# Fitting an antibody to an acidic, partly oily site on an Hpt domain

How does an antibody cover hydrophobic side chains while satisfying the carboxylates beside them? That is the problem posed by a mostly helical site on an Hpt domain-containing protein from Aliikangiella. All structures and binding outcomes here come from computer prediction, not from laboratory measurement.

Target: MSELLDEQVVNELKDIMGDDLGVLMETFITDSHDKINELESIIYGADNDAIRRLAHSLKGSSKNIGANQLADKCERLEHDARNEKLGDRQAYFDAICESFDLTKTGIEGLLQS

Starting antibody Fv: VH: QVQLVQSGAEVKKPGSSVKVSCKASGGTVSSSGFSWVRQAPGQGLEWMGWILRKSGVTNYAQKFQGRVIITADESSNTAYMELNSLKSEDTAVYYCAKFFRDKSSSSSNSLNLALDIWGQGTMVTVSS VL: DIVLTQTPLSLPVSLGDQASISCRSSQSVVYSSGIGALHWYLQKPGQSPKLLIYKVSNRFSGVPDRFSGSGSGTDFTLKISRVEAEDLGVYFCSQTDYTLALTFGAGTKLELK

Co-folded model of the target and the binder:
């Protein structure tokens, strides 16, 4: 059940950040929330490149903190937007929101310890 | 004492790629990551990206996103930086450096990505 | 993106002079320790950069006590109480933002008059 956050990534980040790891994780939550709000505003639109760039950005930040499930959902959206194969747009958005909520839970558990 | 030893100078044509290696030797590497920084002739330092050496997680500067690939081989204590689609503007000395881990305190307070040990640099020249 | 502005870009001195170098950040980045992630490096002619000061005011191992760092918020200073020949070179400030991206200032060349 380390699927919410990759334990090796978290341990490496703790090694270089020490007590400042909490700032990184809280910043990730705030920035990702803003990106998901932006995604909601564009996901049904025609600008596939804007969707691709946003998905790419969220994927990168998710990987940086070990949020592999969220990164995988973003990767799928990025891939399908790049290839102009976007299907059920609500399904992409819902999967990202669900994975983000799970990631937040993992972060809250990490910071309580 | 840990040392970072980089591969030798390279001369490349525009449009080609270069892969620079950085090997940690001379002690136990306790650092979790390496950073790549370049310096064009007569210019300042420009951060390219870093890697966490065990997980392979990378963070790239936006300027290099899509052209740079940073990798690590934990078994050989070696990091690599590959820069693709080279242009004359990529002529620079390329440095690897490791993250500083301050163990002098009894707390878990660590430095935020200070670079304490730097390789000797690798000159990459891109010319026709 | 953080922009670090160093002043002066060139600082001519005589040996024994006091020297002061400024670094101003476009953003305030404060970690849980209450200290900015601002660092100072020296690059001597023909050499790789070397870490001098980390987290604003902490001298790295082996750095003489004539070097001191100070500052907070967006304004930071490196001082050298008595310049020696071995101190000549280019000084760079560097800062880490909340995404763990690094930025360097343009450098200050400390050189003989």
């Amino acid at each position: 059940m380390s699927e919410l956050l990759d334990e090796q990534v978290v341990n490496e980040l703790k090694d270089i950040m020490g007590d400042d790891l909490g700032v990184l994780m809280e910043t990730f939550i705030t920035d990702s929330h803003d990106k998901i709000n932006e995604l909601e505003s564009i996901i049904y639109g025609a600008d596939n490149d804007a969707i691709r760039r946003l998905a790419h950005s969220l994927k990168g930040s998710s990987k940086n903190i070990g949020a592999n499930q969220l990164a995988d959902k973003c990767e799928r959206l990025e891939h399908d937007a790049r290839n102009e194969k976007l299907g059920d747009r609500q399904a992409y958005f819902d999967a990202i929101c669900e994975s983000f909520d799970l990631t937040k839970t993992g972060i809250e558990g990490l910071l309580q310890s | 004492q840990v040392q970072l030893v980089q591969s030798g100078a390279e001369v490349k044509k525009p449009g080609s790629s270069v892969k620079v290696s950085c090997k940690a030797s001379g002690g136990t590497v306790s650092s979790s990551g390496f950073s790549w920084v370049r310096q064009a002739p007569g210019q300042g330092l420009e951060w390219m990206g870093w890697i966490l050496r065990k997980s392979g997680v990378t963070n790239y500067a936006q300027k290099f996103q899509g052209r740079v690939i940073i990798t690590a081989d934990e078994s050989s204590n070696t990091a690599y930086m590959e820069l693709n689609s080279l242009k004359s503007e990529d002529t620079a000395v390329y440095y690897c450096a490791k993250f500083f881990r301050d163990k002098s305190s009894s707390s878990s307070n660590s430095l935020n990505l200070a670079l304490d040990i730097w390789g000797q640099g690798t000159m990459v020249t891109v010319s026709s | 993106d953080i922009v670090l502005t160093q002043t002066p870009l060139s600082l001519p001195v005589s040996l024994g002079d006091q020297a002061s170098i400024s670094c101003r950040s476009s953003q305030s980045v404060v970690y849980s320790s209450g200290i900015g992630a601002l660092h100072w490096y020296l690059q001597k002619p023909g050499q790789s950069p070397k870490l001098l000061i980390y987290k604003v005011s902490n001298r790295f191992s082996g750095v003489p006590d004539r070097f001191s760092g100070s500052g907070s918020g967006t304004d930071f200073t490196l001082k050298i109480s008595r310049v020696e020949a071995e101190d000549l070179g280019v000084y760079f400030c560097s800062q880490t933002d909340y995404t763990l991206a690094l930025t360097f200032g343009a450098g200050t060349k400390l050189e003989l008059k």

Residues are numbered sequentially along each chain. In the starting model, heavy-chain CDR-H2 meets target Glu12, CDR-H3 reaches target Asp15 and Ile16, and the light chain covers target Met17 through Thr27. Each variant makes one replacement in the incumbent, the best design so far, and is compared with it.

## Heavy-chain L111S

Is the L111S variant worth synthesizing for tighter binding?

Yes, it is predicted to bind better. Leu111, in CDR-H3, only grazes target Ile16, while serine lightly touches target Ile16, Met17 and Asp20. Heavy-chain Leu113 shifts from target Ile16 to Met17, and light-chain Leu100 leaves target Leu24. A polar residue may suit a position where leucine finds so little to pack against. L111S joins the incumbent.

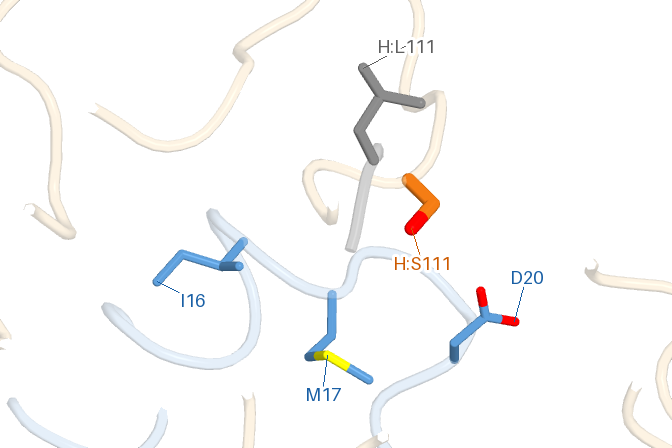
Heavy-chain L111S, with the old side chain in gray, the new in orange, and target Ile16, Met17 and Asp20 in blue. Here and below, any dashes link polar atoms that lie close in one sampled model; the text follows the consensus of the predictions, so the two can differ.

## Heavy-chain R53K

What would you expect from R53K in CDR-H2?

Expect roughly unchanged binding. Both residues hydrogen-bond to target Glu12 through their backbone, which probably makes the side chain secondary. Light-chain Tyr98 loses contact with target Val23 at no evident cost. Arg53 stays.

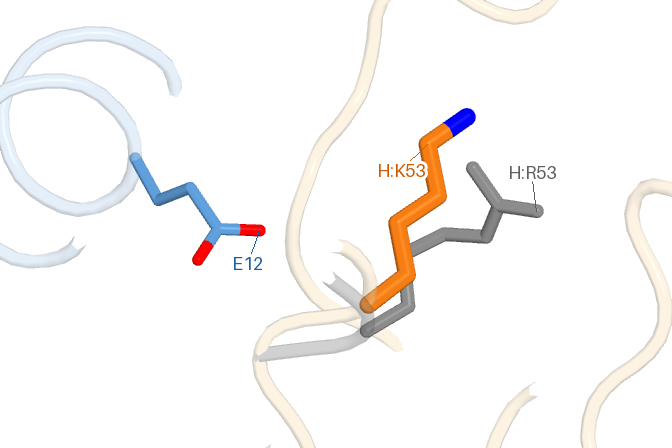
Heavy-chain R53K beside target Glu12.

## Heavy-chain N59S

In which direction does N59S push binding?

In the prediction, it stays about level. Asn59 rests against target Asn64, which the shorter serine only brushes, while light-chain Tyr31 picks up target Val23. The asparagine's contact seems dispensable, but the incumbent stands.

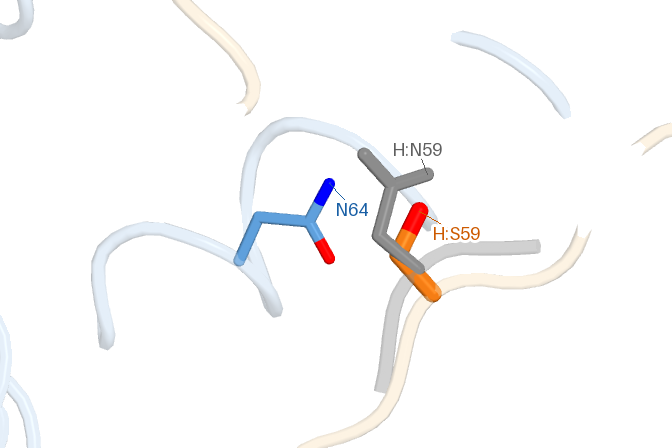
Heavy-chain N59S beside target Asn64.

## Heavy-chain S111N

Could S111N cost the antibody some of its grip?

No, the modelled grip stays much as before. Of serine's three light contacts, asparagine keeps only target Ile16. Heavy-chain Ser110 gains a hydrogen bond to target Asp20, and light-chain Tyr31 packs against target Met17 as heavy-chain Leu113 returns to Ile16. Either polar residue appears acceptable here, and Ser111 remains.

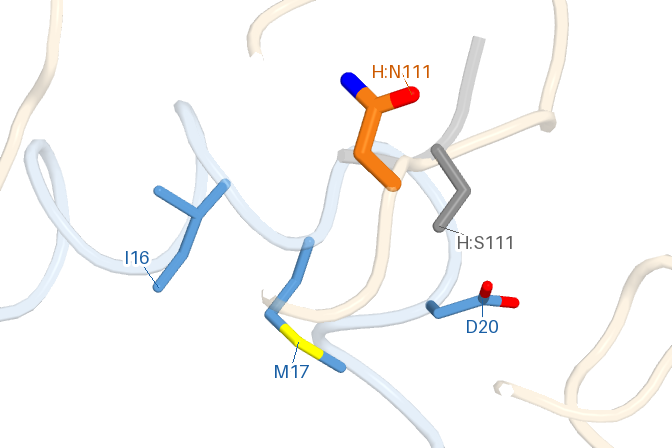
Heavy-chain S111N near target Ile16, Met17 and Asp20.

## Heavy-chain L113F

Is L113F expected to increase affinity?

Yes, an increase is expected. This CDR-H3 leucine packs against target Met17 alone, whereas phenylalanine spans Ile16 and Met17. The broad ring plausibly covers more of this oily patch. Heavy-chain Ser32 and Ser110 also settle against target Ile16 and Met17, respectively. Heavy-chain Lys54 stops packing on target Glu12, and light-chain Tyr31 takes over target Val23 from light-chain Tyr98. L113F is carried forward.

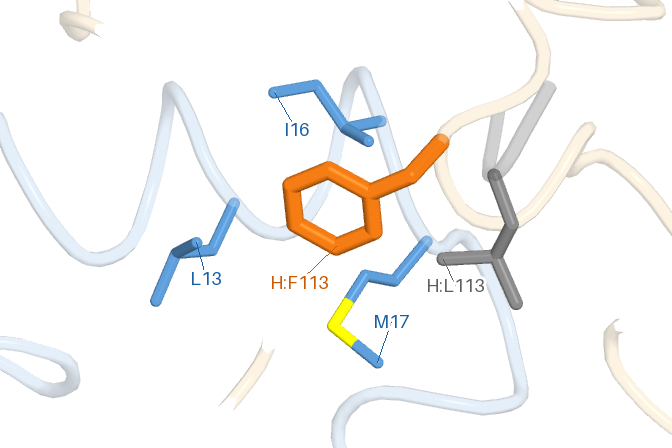
Heavy-chain L113F with target Leu13, Ile16 and Met17, the old binder overlaid on the new pose.

## Heavy-chain N112K

Is N112K likely to harm binding?

Yes, it is predicted to be harmful. Asn112, in CDR-H3, hydrogen-bonds to target Asp20 and pairs backbone to backbone with target Ile16. Lysine keeps the backbone bond, forms a salt bridge with Asp20, packs against it and target Met17, and bonds to the Met17 backbone. However, light-chain Lys55 loses its own bridge to Asp20, and light-chain Leu100 loses Met17. The newcomer seems to displace existing partners. Asn112 stays.

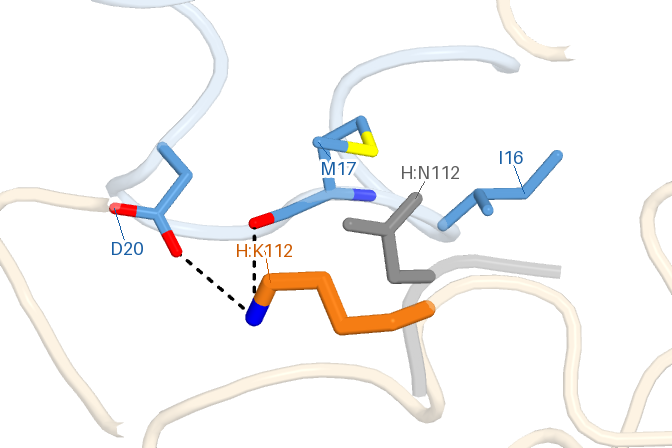
Heavy-chain N112K with target Ile16, Met17 and Asp20.

## Light-chain L100R

Is L100R worth making if the goal is tighter binding?

No, it is predicted to bind far worse. Leu100, in CDR-L3, lies against target Met17 and Leu24. Arginine keeps Leu24 but exchanges Met17 for target Asn64, forming no salt bridge. An unpaired charge probably fits poorly on this hydrophobic surface. Leu100 is retained.

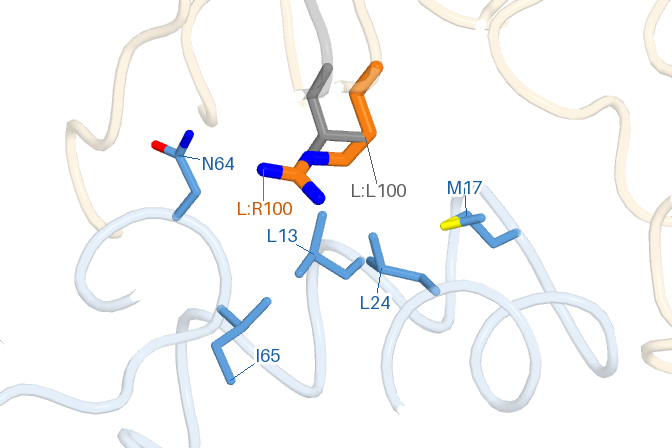
Light-chain L100R among target Leu13, Met17, Leu24, Asn64 and Ile65.

## Heavy-chain F113D

What should happen if F113D is applied?

Expect weaker binding. Where the ring covers target Ile16 and Met17, aspartate scarcely reaches Ile16. Heavy-chain Ser110 loses Met17, and the light chain loses its Val23 contact and Asp20 salt bridge on the target. Added CDR-H2 packing on target Val9, Glu12 and Asn64 does not compensate. Lost hydrophobic coverage is the likely cause, and Phe113 stays.

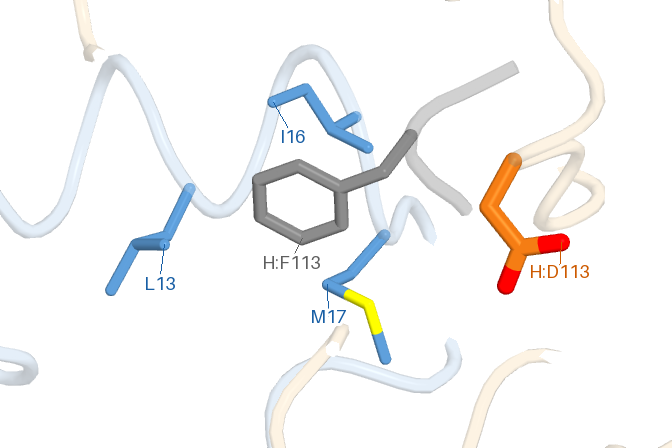
Heavy-chain F113D facing target Leu13, Ile16 and Met17.

## Heavy-chain S107D

Which way does S107D move binding?

Upward, according to the prediction. Ser107, in CDR-H3, has no lasting contact with the target, while aspartate packs against target Gly18 in a loop. Glycine's lack of a side chain allows a close approach, but this lone contact does not explain why a carboxylate helps. S107D enters the incumbent.

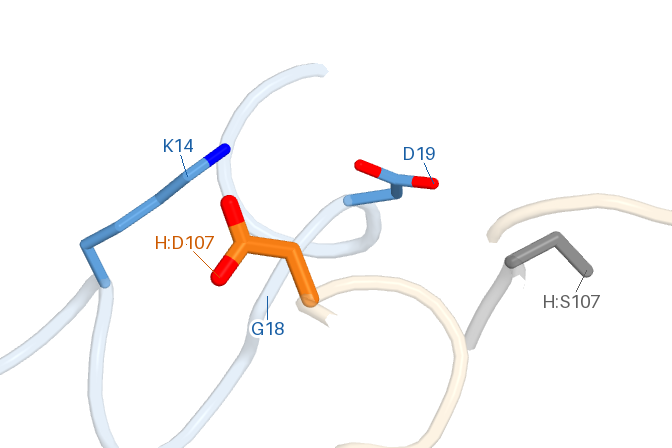
Heavy-chain S107D near target Lys14, Gly18 and Asp19, the old binder overlaid on the new pose.

## Heavy-chain L52V

Could L52V loosen the antibody's hold?

Yes, the modelled hold loosens. Leu52, in CDR-H2, packs against target Glu12 and Leu13, but valine reaches only Glu12. Heavy-chain Ser32 also leaves Glu12, and light-chain Ser32 loses a hydrogen bond to target Asp20. Valine is hydrophobic too, so the missing reach probably matters. Leu52 remains.

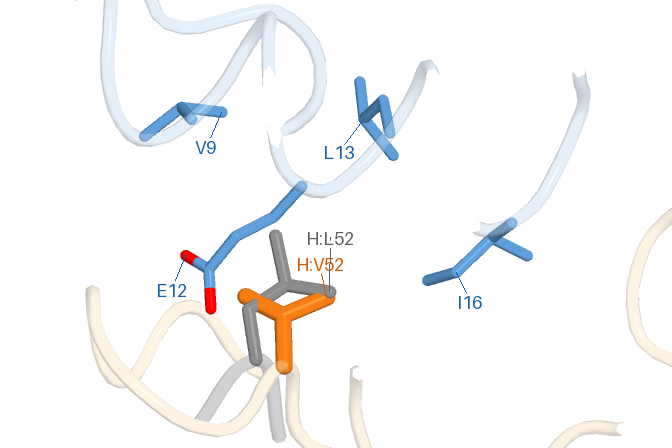
Heavy-chain L52V with target Val9, Glu12, Leu13 and Ile16.

## Heavy-chain R53T

Should R53T raise affinity?

No, little change is expected. Threonine preserves the backbone hydrogen bond to target Glu12, and heavy-chain Lys54 regains its packing there. Since arginine, lysine and threonine fare alike, neither length nor positive charge seems necessary. The incumbent keeps Arg53.

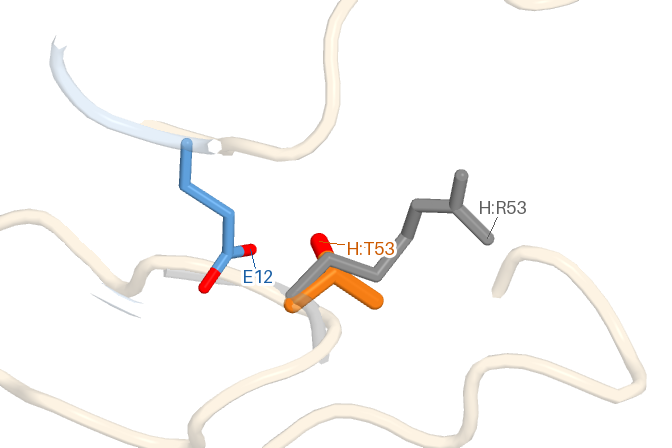
Heavy-chain R53T beside target Glu12.

## Heavy-chain F113A

Is F113A likely to be detrimental?

Yes, the predicted loss is large. Alanine gives up target Met17 and only skims Ile16. Heavy-chain Ser32 slides from target Ile16 toward Asp15, Ser110 leaves Met17, and Asn112 loses its hydrogen bond to target Asp20, although heavy-chain Lys54 regains packing on target Glu12. With uncharged alanine faring poorly as well as aspartate, hydrophobic bulk appears to be the requirement. Phe113 stays.

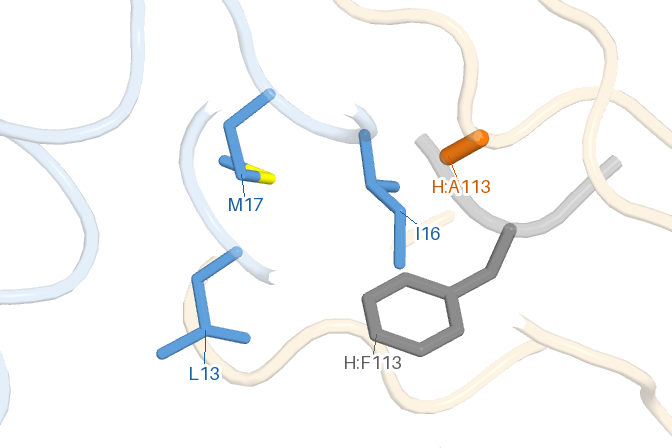
Heavy-chain F113A facing target Leu13, Ile16 and Met17.

## Heavy-chain N112K with Asp107 present

Is N112K worth synthesizing in the current incumbent?

No, here it is predicted to bind far worse. Lysine again trades asparagine's hydrogen bond to target Asp20 for a salt bridge and adds contacts with target Met17. Again light-chain Lys55 loses Asp20 and light-chain Leu100 loses Met17. This time light-chain Ser32 also loses its bond to the target Asp19 backbone, which may deepen the penalty. Asn112 is kept.

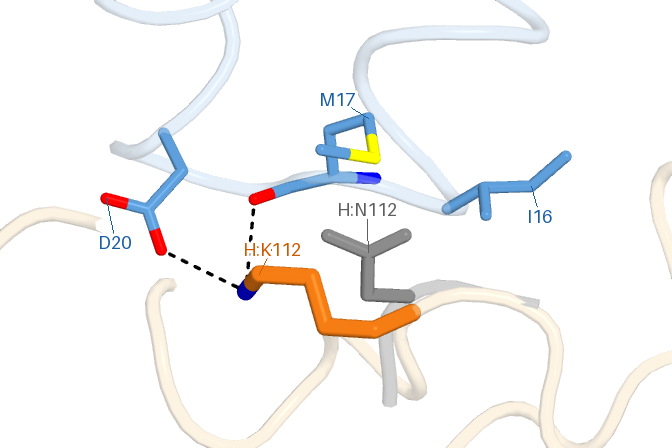
Heavy-chain N112K alongside target Ile16, Met17 and Asp20.

## Heavy-chain S110Y

What would you expect from S110Y in CDR-H3?

Expect about the same binding. Serine packs against target Met17, while tyrosine stretches across target Asp15, Ile16, Met17 and Gly18. The contacts do not explain why this wider coverage brings no benefit. Ser110 remains.

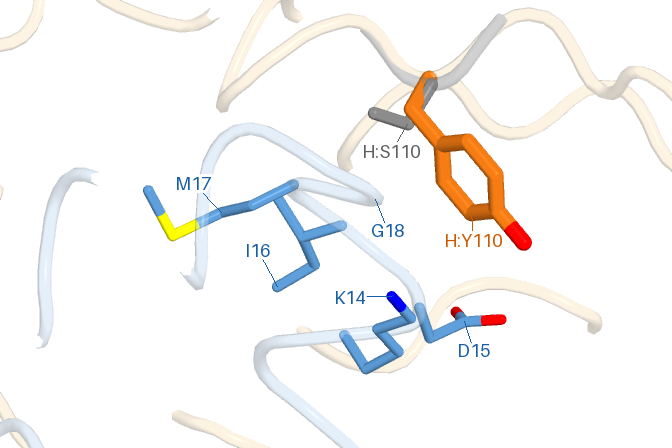
Heavy-chain S110Y along target Lys14, Asp15, Ile16, Met17 and Gly18.

## Heavy-chain D107E

In which direction does D107E push binding?

Neither way, as modelled. The longer glutamate gives up packing on target Gly18 for a salt bridge with target Lys14 and a backbone-to-backbone hydrogen bond with target Asp19. It also brings its charge close to that of Asp19, so attraction and repulsion may cancel. Asp107 stays.

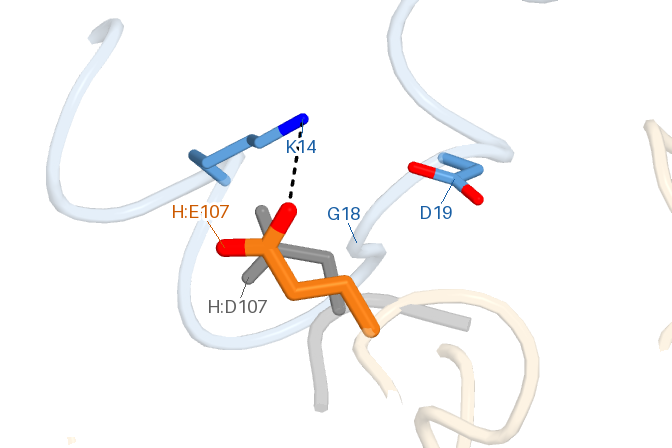
Heavy-chain D107E near target Lys14, Gly18 and Asp19.

## What does this target want from a binder?

The best design combines heavy-chain S107D, L111S and L113F, all in CDR-H3. It is predicted to bind far better than the start, and its interface is modelled with confidence.

Final design: VH: QVQLVQSGAEVKKPGSSVKVSCKASGGTVSSSGFSWVRQAPGQGLEWMGWILRKSGVTNYAQKFQGRVIITADESSNTAYMELNSLKSEDTAVYYCAKFFRDKSSSDSNSSNFALDIWGQGTMVTVSS VL: DIVLTQTPLSLPVSLGDQASISCRSSQSVVYSSGIGALHWYLQKPGQSPKLLIYKVSNRFSGVPDRFSGSGSGTDFTLKISRVEAEDLGVYFCSQTDYTLALTFGAGTKLELK

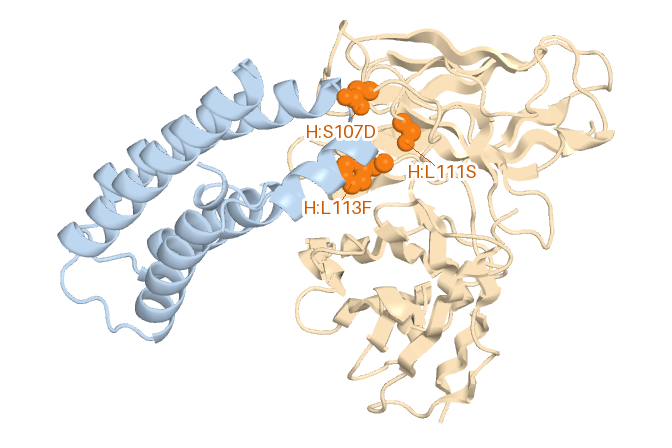
The final complex, with the target in pale blue, the binder in pale orange and the changed side chains as orange spheres.

The predictions favor hydrophobic side chains large enough to cover the target's oily center: heavy-chain Phe113 on target Ile16 and Met17, heavy-chain Leu52 reaching target Leu13, and light-chain Leu100 on target Met17 and Leu24.

Around that center, the model gives the target's acids polar partners. CDR-H2 hydrogen-bonds to Glu12, heavy-chain Ser32 and Arg101 hold Asp15, and heavy-chain Asn112 shares Asp20 with light-chain Ser32 and Lys55. In the heavy chain, the predictions also favor serine or asparagine at 111 and either acid at 107, while tolerating the replacements tried at 53, 59 and 110.

They disfavor shrinking heavy-chain 52 or 113, placing arginine at light-chain 100, and crowding target Asp20 with a lysine at heavy-chain 112. On this acidic site, a new salt bridge can still come with weaker predicted binding when existing partners are displaced.